# Designing an antibody Fv against a BON domain protein

The binder covers an extended loop, a neighbouring patch of helical surface and the edge of a strand on a BON domain-containing protein from a Chloroflexota bacterium. The loop offers charges and exposed backbone, while the helices offer mostly hydrophobic side chains.

Target sequence: MGDPPPVRGDLRPVSEPRPDYLPEAIREKLIHDPRVAEQDLRVEVRAHRVMLGGNVSSPQLKQRITEVAKELLPDYEVVNETTVVPAAEPDGEEPVS

Starting Fv: VH: QVQLVQSGAEVKKPGASVKVSCKASGYTFNDYLMQWVRQAPGQGLEWMGEILPLFGDTEYTENFKDRVTMTRDTSTSTVYMELSSLRSEDTAVYYCARDGEDYDDGKRDMVWGQGTLVTVSS VL: DIQMTQSPSSLSASVGDRVTITCGASENINNKLNWYQQKPGKAPKLLIYGASNLEDGVPSRFSGSGSGTDFTLTISSLQPEDFATYYCQNYYSTPLTFGQGTKVEIK

Predicted complex (target, then binder):
Amino acid sequence: MGDPPPVRGDLRPVSEPRPDYLPEAIREKLIHDPRVAEQDLRVEVRAHRVMLGGNVSSPQLKQRITEVAKELLPDYEVVNETTVVPAAEPDGEEPVS
Amino acid sequence: QVQLVQSGAEVKKPGASVKVSCKASGYTFNDYLMQWVRQAPGQGLEWMGEILPLFGDTEYTENFKDRVTMTRDTSTSTVYMELSSLRSEDTAVYYCARDGEDYDDGKRDMVWGQGTLVTVSS
Amino acid sequence: DIQMTQSPSSLSASVGDRVTITCGASENINNKLNWYQQKPGKAPKLLIYGASNLEDGVPSRFSGSGSGTDFTLTISSLQPEDFATYYCQNYYSTPLTFGQGTKVEIK
């Protein structure tokens, strides 16, 4: 007879987390840039290199994310390792135009 | 060797402004948050705000947002905190502190400056 | 803003005593809590981060526990150098509020 977590009684406004970890601070900056349409980005930092991962919906978006990142991080090498995963994979080919 | 060296003590009159510097060395300056904390005589610690030097983005507590400005100079690895419209209750020791999780080893390294006494007297 | 409430405000203790200081947060801070020690005229020194992780170089008699909103700093056997003021700090969300401090004095 354990009580369920008292979610209703413990549901209090939760303050927004502070990004005090550099890869997360960079990620937050990128995903809030209006030119970036993807929220599924991962960021790693090694020395002077910023590596981007995750899935993006098109090669055009992948390129745009890279350019935004280079603009924000002019003193870093930006390496975009995101994978292009098209929005759909229908039985017939989806025309991309 | 990570080190934060702050500018020297200041004596100001009410209504003036003060600008305290915090020069960093021994680490990648842009990569870590720099926070400012003050302590009035005999009182506790009060967080004022922070800056991420990489982007220059700042967050200030509500009590100070209309009077404080934090800036950085990446060429000298220096953060500045300017507090305007000084009052006698602004008399305090002002500390800078480097904050943030180290992205190389995952540990949390905190480094504090030596503190700067600002005295506001009429 | 997240409020941090420390208890007690002060305490007197003898060398060898077990000392317990509590810190309550006004909302869940996901264990993003620092404990500091401060001696007169000195900057604060980080003892514990993430509620329970001992900073390098801090003696093992210091420990942190708790989760969610209720946190405890314990000194298992108080030493002469431990007489100081202790602060907790939320670092989950800005403003990074401190508790009001707990002064540990020699009895």
């Amino acid at each position: 007879m354990g009580d369920p977590p008292p979610v209703r009684g413990d549901l209090r406004p939760v303050s927004e987390p502070r990004p005090d970890y550099l890869p997360e601070a960079i990620r937050e900056k990128l995903i809030h840039d209006p030119r970036v349409a993807e929220q599924d980005l991962r960021v790693e930092v090694r020395a002077h290199r910023v590596m981007l991962g995750g899935n993006v919906s098109s090669p055009q978006l992948k390129q745009r994310i890279t350019e935004v990142a280079k603009e924000l991080l002019p003193d870093y090498e930006v390496v975009n390792e995101t994978t292009v995963v098209p929005a759909a994979e229908p039985d017939g080919e989806e025309p991309v135009s | 060797q990570v080190q934060l060296v702050q500018s020297g003590a200041e004596v100001k009159k009410p209504g003036a402004s003060v600008k305290v510097s915090c020069k960093a060395s021994g680490y990648t300056f842009n990569d870590y948050l720099m926070q400012w904390v003050r302590q009035a005589p005999g009182q506790g610690l009060e967080w004022m705000g922070e800056i991420l030097p990489l982007f220059g983005d700042t967050e200030y507590t509500e009590n100070f947002k209309d009077r404080v400005t934090m800036t950085r100079d990446t060429s000298t690895s220096t953060v500045y905190m300017e507090l305007s419209s000084l009052r006698s209750e602004d008399t305090a020791v002002y500390y800078c502190a480097r904050d943030g999780e180290d992205y190389d080893d995952g540990k949390r390294d905190m480094v504090w400056g030596q503190g700067t006494l600002v005295t506001v007297s009429s | 803003d997240i409020q941090m409430t420390q208890s007690p405000s002060s305490l007197s203790a003898s060398v060898g005593d077990r000392v317990t200081i509590t810190c309550g947060a006004s909302e869940n801070i996901n264990n993003k809590l620092n404990w500091y020690q401060q001696k007169p005229g000195k900057a604060p020194k980080l003892l514990i981060y993430g509620a329970s992780n001992l900073e390098d170089g801090v003696p093992s008699r210091f420990s942190g526990s708790g989760s969610g909103t209720d946190f405890t700093l314990t000194i298992s056997s108080l030493q002469p150098e431990d007489f100081a003021t202790y602060y907790c700090q939320n670092y989950y969300s800005t403003p990074l509020t401190f508790g009001q401090g707990t002064k540990v004095e020699i009895k």

All structures and binding effects here are computed, and none has been tested experimentally. Numbering is sequential along each chain and follows no antibody scheme. Binder residues are marked heavy or light; the rest belong to the target.

Initially, target Arg18 forms salt bridges with heavy Glu50 and heavy Asp99 and rests against CDR-L3. The light chain follows the target loop back to Ser15. Heavy Leu54 and heavy Phe55 cover the patch around Ile26 and Leu73, heavy Asp31 hydrogen-bonds to Tyr76, and CDR-H3 lies near Asp20 and Tyr21. This design is the first current lead.

1. Heavy L54F+D99N+Y103T is predicted to bind far worse. In CDR-H2, heavy Phe54 trades Ile26 for Leu22. In CDR-H3, neutral heavy Asn99 loses the Arg18 salt bridge, and small heavy Thr103 gives up the tyrosine's packing against Tyr21, Leu22, Pro23 and Val45. With several regions disturbed, no single mutation can be blamed.

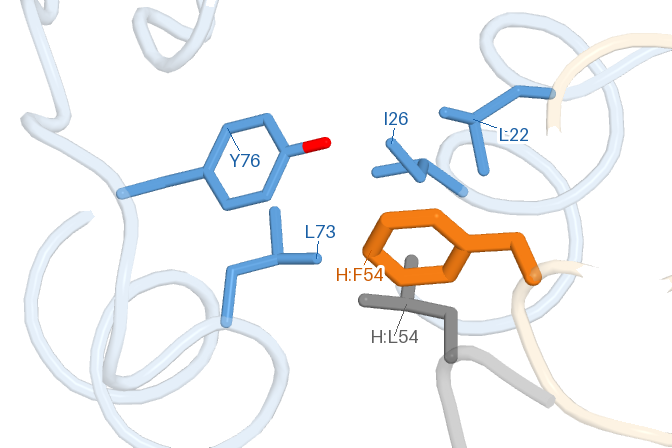
Heavy L54F near target Leu22, Ile26, Leu73 and Tyr76, with the old side chain gray, the new one orange and target residues blue. The close-ups each come from a single predicted structure, whose polar contacts are dashed; the discussion ignores those that don't recur across predictions.

2. Heavy G100L+R108S with light Y91P leaves computed binding about level, and the current lead stays. The CDR-H3 arginine had paired with Asp20 but also sat near the positive Arg18, so removing it may cancel an attraction and a repulsion together. The other mutated positions only graze the target, before and after.

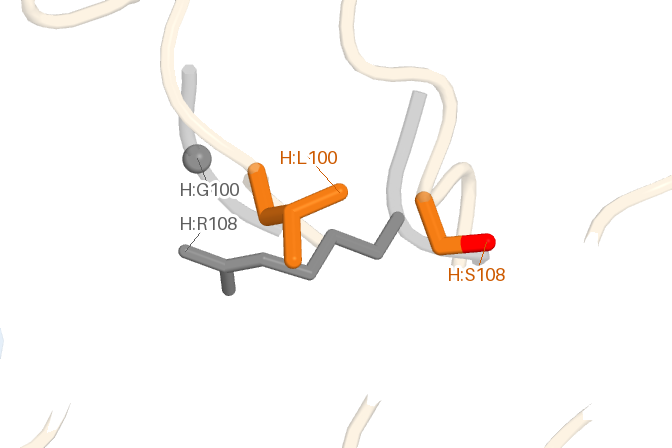
Heavy R108S and G100L, with the old binder laid onto the new pose and no target residue close enough to draw.

3. With heavy E50T and light E27I+Y92W, computed binding goes down. Heavy Thr50 in CDR-H2 cannot form the Arg18 salt bridge, and light Ile27 in CDR-L1 loses the hydrogen bonds to Ser15. Light Trp92 in CDR-L3 still lies against Pro17 but no longer bonds to the Arg18 backbone as the pose shifts. These polar losses plausibly add up.

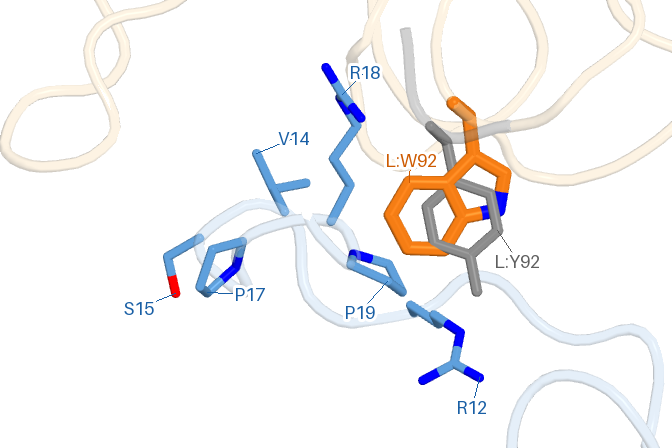
Light Y92W beside target Ser15, Pro17, Arg18 and Pro19.

4. Heavy L54R+F55H is expected to reduce affinity sharply. The original CDR-H2 pair covers Ile26, Leu72, Leu73 and their neighbours, a greasy surface that probably suits a charged and polar pair poorly. This candidate cannot be placed reliably on the target, so its new contacts are unknown.

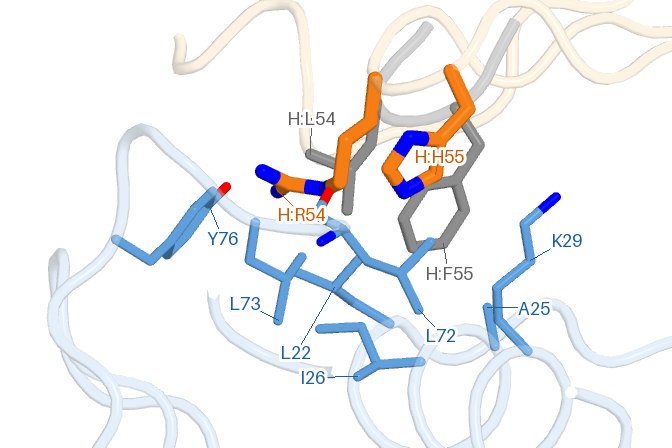
Heavy L54R and F55H laid onto the earlier design's pose, near target Ile26, Lys29, Leu72, Leu73 and Tyr76.

5. The modelled interaction gets much weaker with heavy L54H+Y103F. Histidine puts a polar ring where leucine met Ile26, Leu73 and Tyr76, while phenylalanine removes only a hydroxyl in CDR-H3. The former looks more disruptive, but the mutations are not separated, and the pose is too uncertain to settle it.

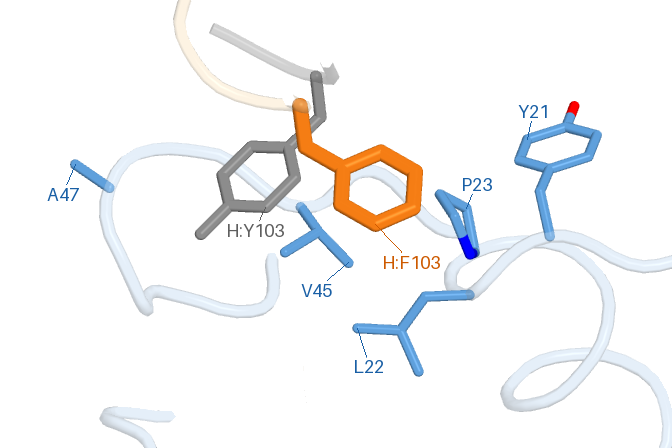
Heavy Y103F with target Tyr21, Leu22, Pro23 and Val45.

6. Heavy L33F+L52I+F55Y is predicted to be harmful. In CDR-H1, heavy Phe33 leaves Asp20 and spreads across residues from Arg18 to Ala25. Heavy Ile52 makes no lasting contact, and heavy Tyr55 keeps Lys29 and Leu73 but loses Ile26 and Leu72. Broader packing at one position does not guarantee a better overall fit.

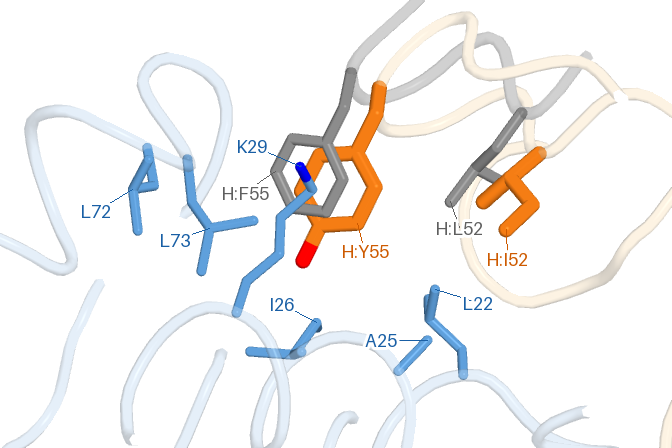
Heavy F55Y and L52I near target Ala25, Ile26, Lys29, Leu72 and Leu73.

7. Heavy D31V+D57Y with light E27I is predicted to bind worse. Heavy Val31 in CDR-H1 touches Tyr76 but cannot hydrogen-bond to it. Heavy Tyr57 in CDR-H2 exchanges a Lys29 salt bridge for contact with Tyr21 and Ala25, and light Ile27 drops the Ser15 bonds. In the shifted pose, added packing apparently fails to repay the polar losses.

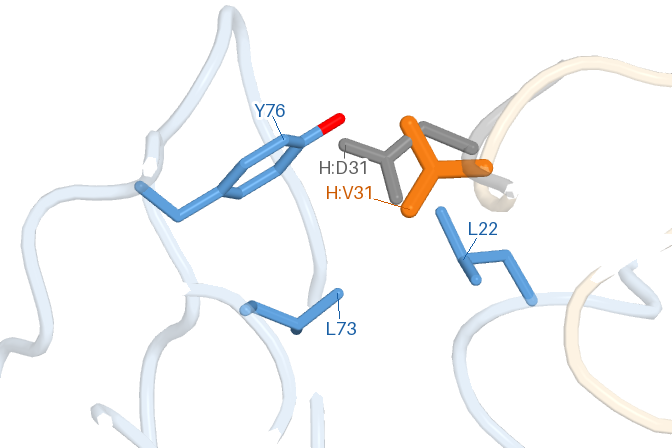
Heavy D31V near target Leu22, Leu73 and Tyr76, with the old binder laid onto the new pose.

8. Computed binding falls with heavy D57E and light Y92K+L96E. Heavy Glu57 and light Lys92 preserve their predecessors' contacts, while light Glu96 in CDR-L3 replaces packing against Arg18 with a salt bridge. The contacts do not clearly explain the decline, though another acid may be costly beside an arginine that already has acidic partners.

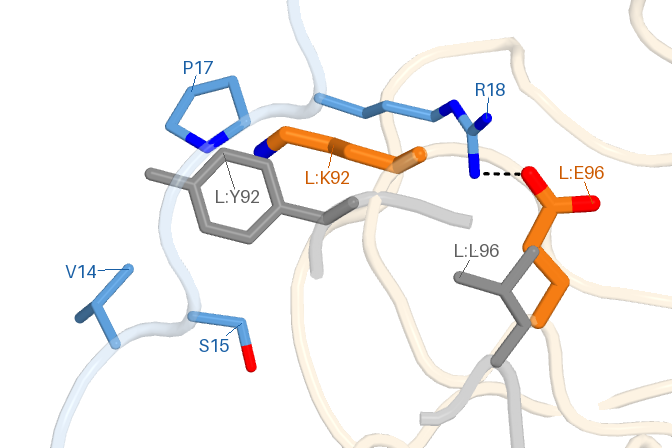
Light Y92K and L96E with target Val14, Ser15, Pro17 and Arg18.

9. Heavy F55S with light T94S is predicted to be harmless, but is not carried forward. Heavy Ser55 surrenders the ring's contacts with Ile26, Lys29, Leu72 and Leu73, and light Ser94 in CDR-L3 only brushes Arg18. The pose shifts, and new contacts, including a hydrogen bond from heavy Thr28 to Asp75, may compensate.

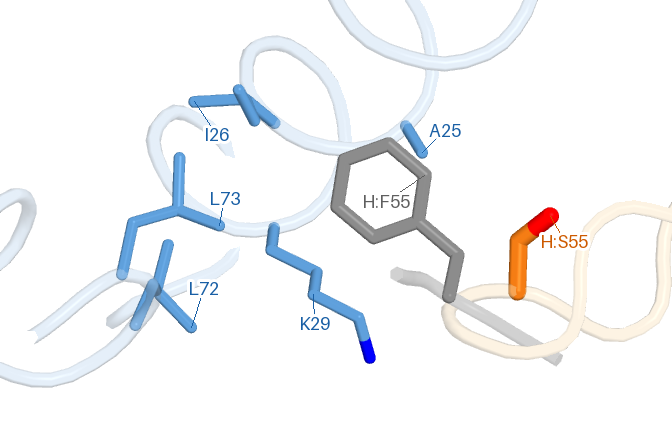
Heavy F55S near target Ala25, Ile26, Lys29, Leu72 and Leu73.

10. Heavy D31V with light L96Q weakens the modelled interaction. Heavy Val31 again lacks the Tyr76 hydrogen bond, while light Gln96 stays against Arg18 with a more polar side chain. Heavy Leu54 also slips off Ile26. Either mutation could be responsible.

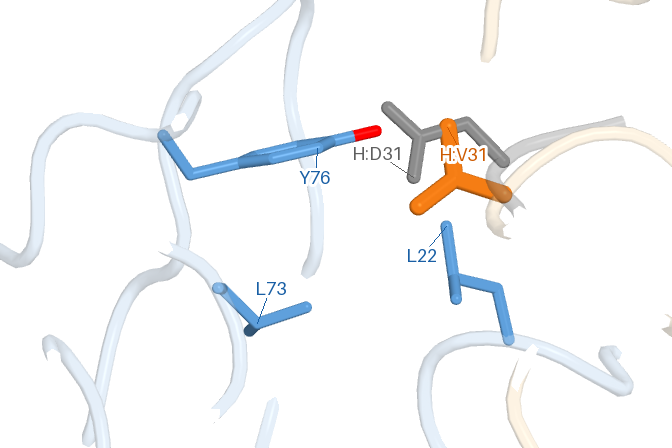
Heavy D31V beside target Leu22, Leu73 and Tyr76, with the old binder superimposed on the new pose.

11. Heavy D31G+L54E with light L96E is expected to reduce affinity. Glycine removes the side chain that bonded to Tyr76, and heavy Glu54 brings a charge against Leu22 and Leu73. Light Glu96 gains a salt bridge to Arg18 as heavy Asp99 loses its own, suggesting that the acids compete.

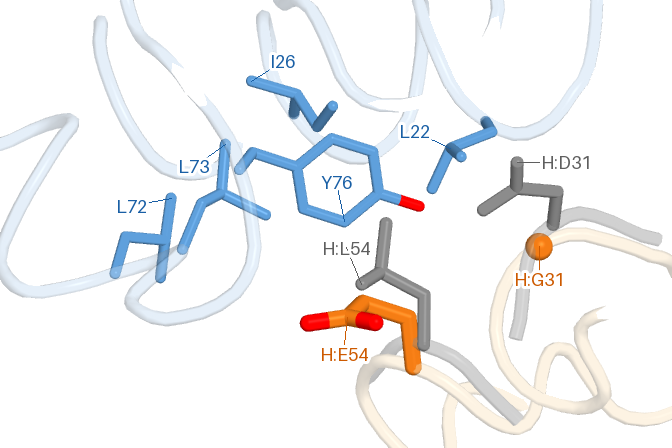
Heavy L54E and D31G with target Leu22, Ile26, Leu73 and Tyr76.

12. For heavy E101F+Y103L with light E27N, computed binding goes down. In CDR-H3, heavy Phe101 loses both the backbone bond to Asp20 and the contact with Tyr21, while heavy Leu103 retains only Pro23. Light Asn27 lets go of Ser15. The pose moves, and the grip on both ends of the target loop seems to loosen.

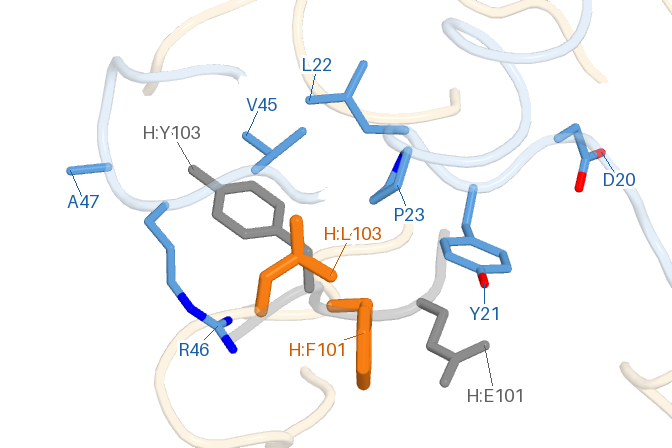
Heavy Y103L and E101F near target Asp20, Tyr21, Pro23 and Val45.

13. Heavy T28S+G100E+Y103Q is predicted to bind better and becomes the current lead. Heavy Ser28 in CDR-H1 just reaches His48, and neither new CDR-H3 residue holds a steady contact, so the mutated residues' own contacts do not explain the gain. It may arise indirectly: heavy Asp31 adds a hydrogen bond to His48, while heavy Leu33 and heavy Leu52 settle against Tyr21. However, those contacts also appear in candidate 8.

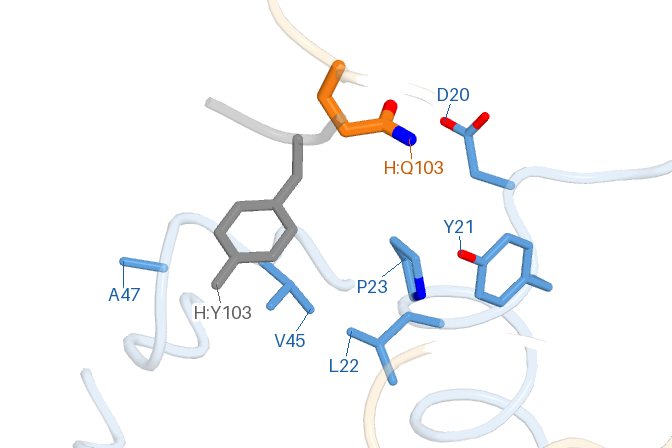
Heavy Y103Q with target Asp20, Tyr21, Leu22, Pro23 and Val45.

14. Computed binding drops steeply with heavy L33D+D57S. Heavy Asp33 remains against Tyr21 and gains a salt bridge to Arg18, while heavy Ser57 loses only a glancing contact with Ala25. One possible reason is that stripping water from a carboxylate beside Tyr21 costs more than the salt bridge returns.

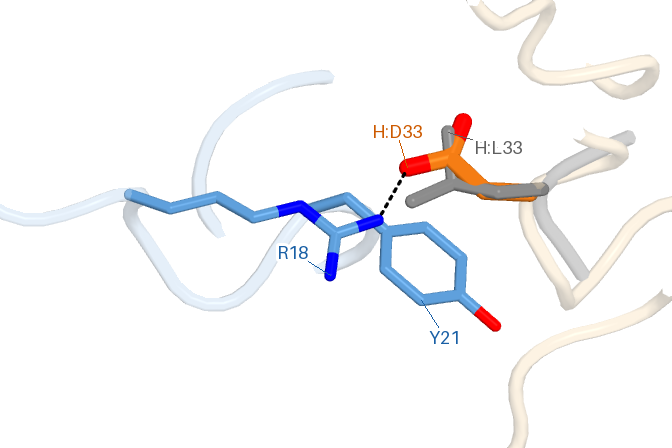
Heavy L33D with target Arg18 and Tyr21.

15. Heavy Q103K with light T94N is expected to enhance affinity, and this candidate becomes the current lead. Where glutamine had no stable partner, heavy Lys103 forms a salt bridge with Asp20 and a hydrogen bond to the Val45 backbone. Its long, positive side chain seems suited to that spot. Light Asn94 turns packing against Arg18 into a hydrogen bond, and heavy Arg108 no longer crowds that like charge. Both mutations may contribute.

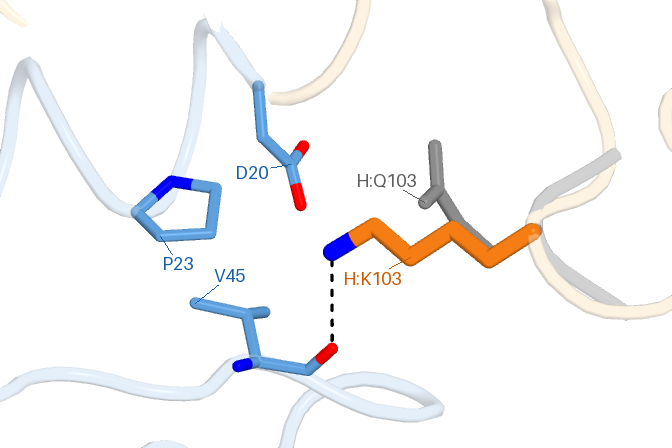
Heavy Q103K near target Asp20, Pro23 and Val45.

16. The modelled interaction gets weaker with heavy D31G+K103Q and light Y91D. Heavy Gly31 forfeits the hydrogen bonds to His48 and Tyr76. Heavy Gln103 keeps the Val45 backbone bond but loses the Asp20 salt bridge. Light Asp91 in CDR-L3 stays at the fringe of Arg18, so the heavy chain losses are the likelier cause.

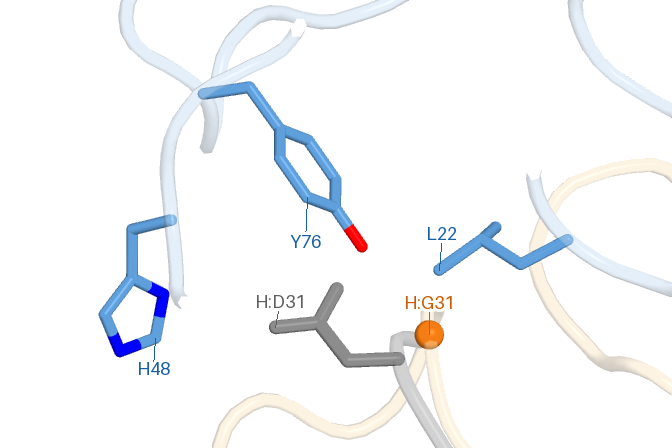
Heavy D31G with target Leu22, His48 and Tyr76.

17. Heavy S28D+D104E with light E27D is predicted to bind about as well, leaving the current lead in place. Heavy Asp28 touches His48 without the serine's hydrogen bond, heavy Glu104 in CDR-H3 loses a salt bridge to Arg46, and the shorter light Asp27 scarcely reaches Ser15. Light Ser93 trades its Glu16 backbone bond for contact with Ser15. Why these losses cost so little is unclear.

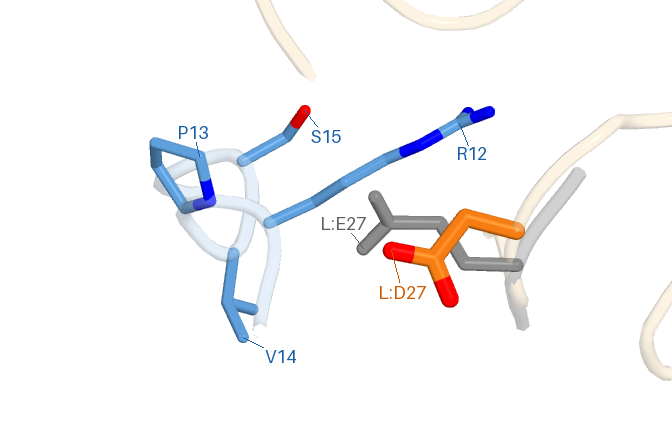
Light E27D beside target Arg12, Pro13, Val14 and Ser15.

18. Heavy S28Q with light E27R+Y91G is predicted to bind worse. Heavy Gln28 meets His48 without hydrogen-bonding, and light Gly91 remains marginal to the interface. Light Arg27 reverses a charge and loses the Ser15 bonds, while light Ile2 and light Ser93 lose their holds on Ser15 and Glu16. The light chain appears to loosen along this stretch.

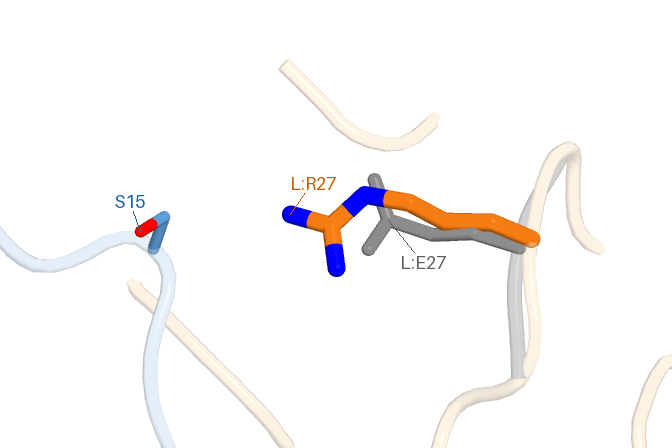
Light E27R near target Ser15, with the old binder laid onto the new pose.

The best design overall is candidate 15, which carries heavy T28S+G100E+Y103K and light T94N relative to the start. It is predicted to bind far better than the starting Fv, with moderate confidence in the modelled interface.

Final Fv: VH: QVQLVQSGAEVKKPGASVKVSCKASGYSFNDYLMQWVRQAPGQGLEWMGEILPLFGDTEYTENFKDRVTMTRDTSTSTVYMELSSLRSEDTAVYYCARDEEDKDDGKRDMVWGQGTLVTVSS VL: DIQMTQSPSSLSASVGDRVTITCGASENINNKLNWYQQKPGKAPKLLIYGASNLEDGVPSRFSGSGSGTDFTLTISSLQPEDFATYYCQNYYSNPLTFGQGTKVEIK

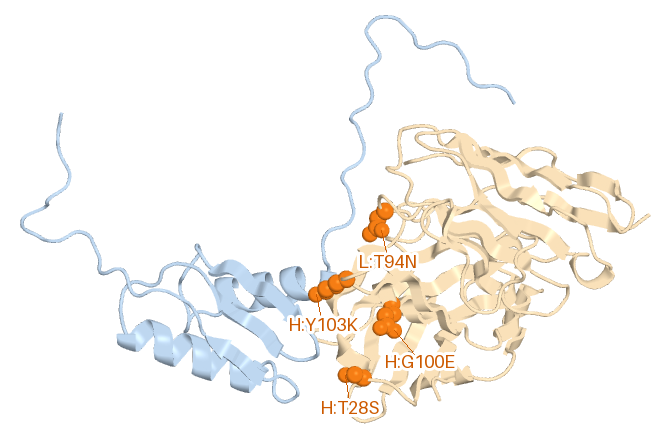
The whole final complex, with the target pale blue, the binder pale orange and side chains that differ from the start as orange spheres.

Along the target loop, the predictions favor a mixed setting for Arg18: an acid at heavy 50, a neutral hydrogen-bonding side chain at light 94 and leucine at light 96. Light Tyr92 covers Pro17 and pairs with the Arg18 backbone. Near Ser15, an acid is preferred at light 27. Lysine at heavy 103 links Asp20 to the Val45 backbone, so no aromatic ring is needed there.

Across the helical patch, they favor leucine at heavy 33 and heavy 52 against Tyr21, leucine at heavy 54 against Ile26 and Leu73, and aspartate at heavy 31 for His48 and Tyr76. The ring at heavy 55 and the polar bonds from heavy 28 and heavy 104 appear more negotiable.

The predictions disfavor extra acids around Arg18 at heavy 33 or light 96, polar or bulkier replacements at heavy 54, and side chains that cannot hydrogen-bond at heavy 31. Because every candidate combines mutations, each of these preferences is an inference from the overall pattern.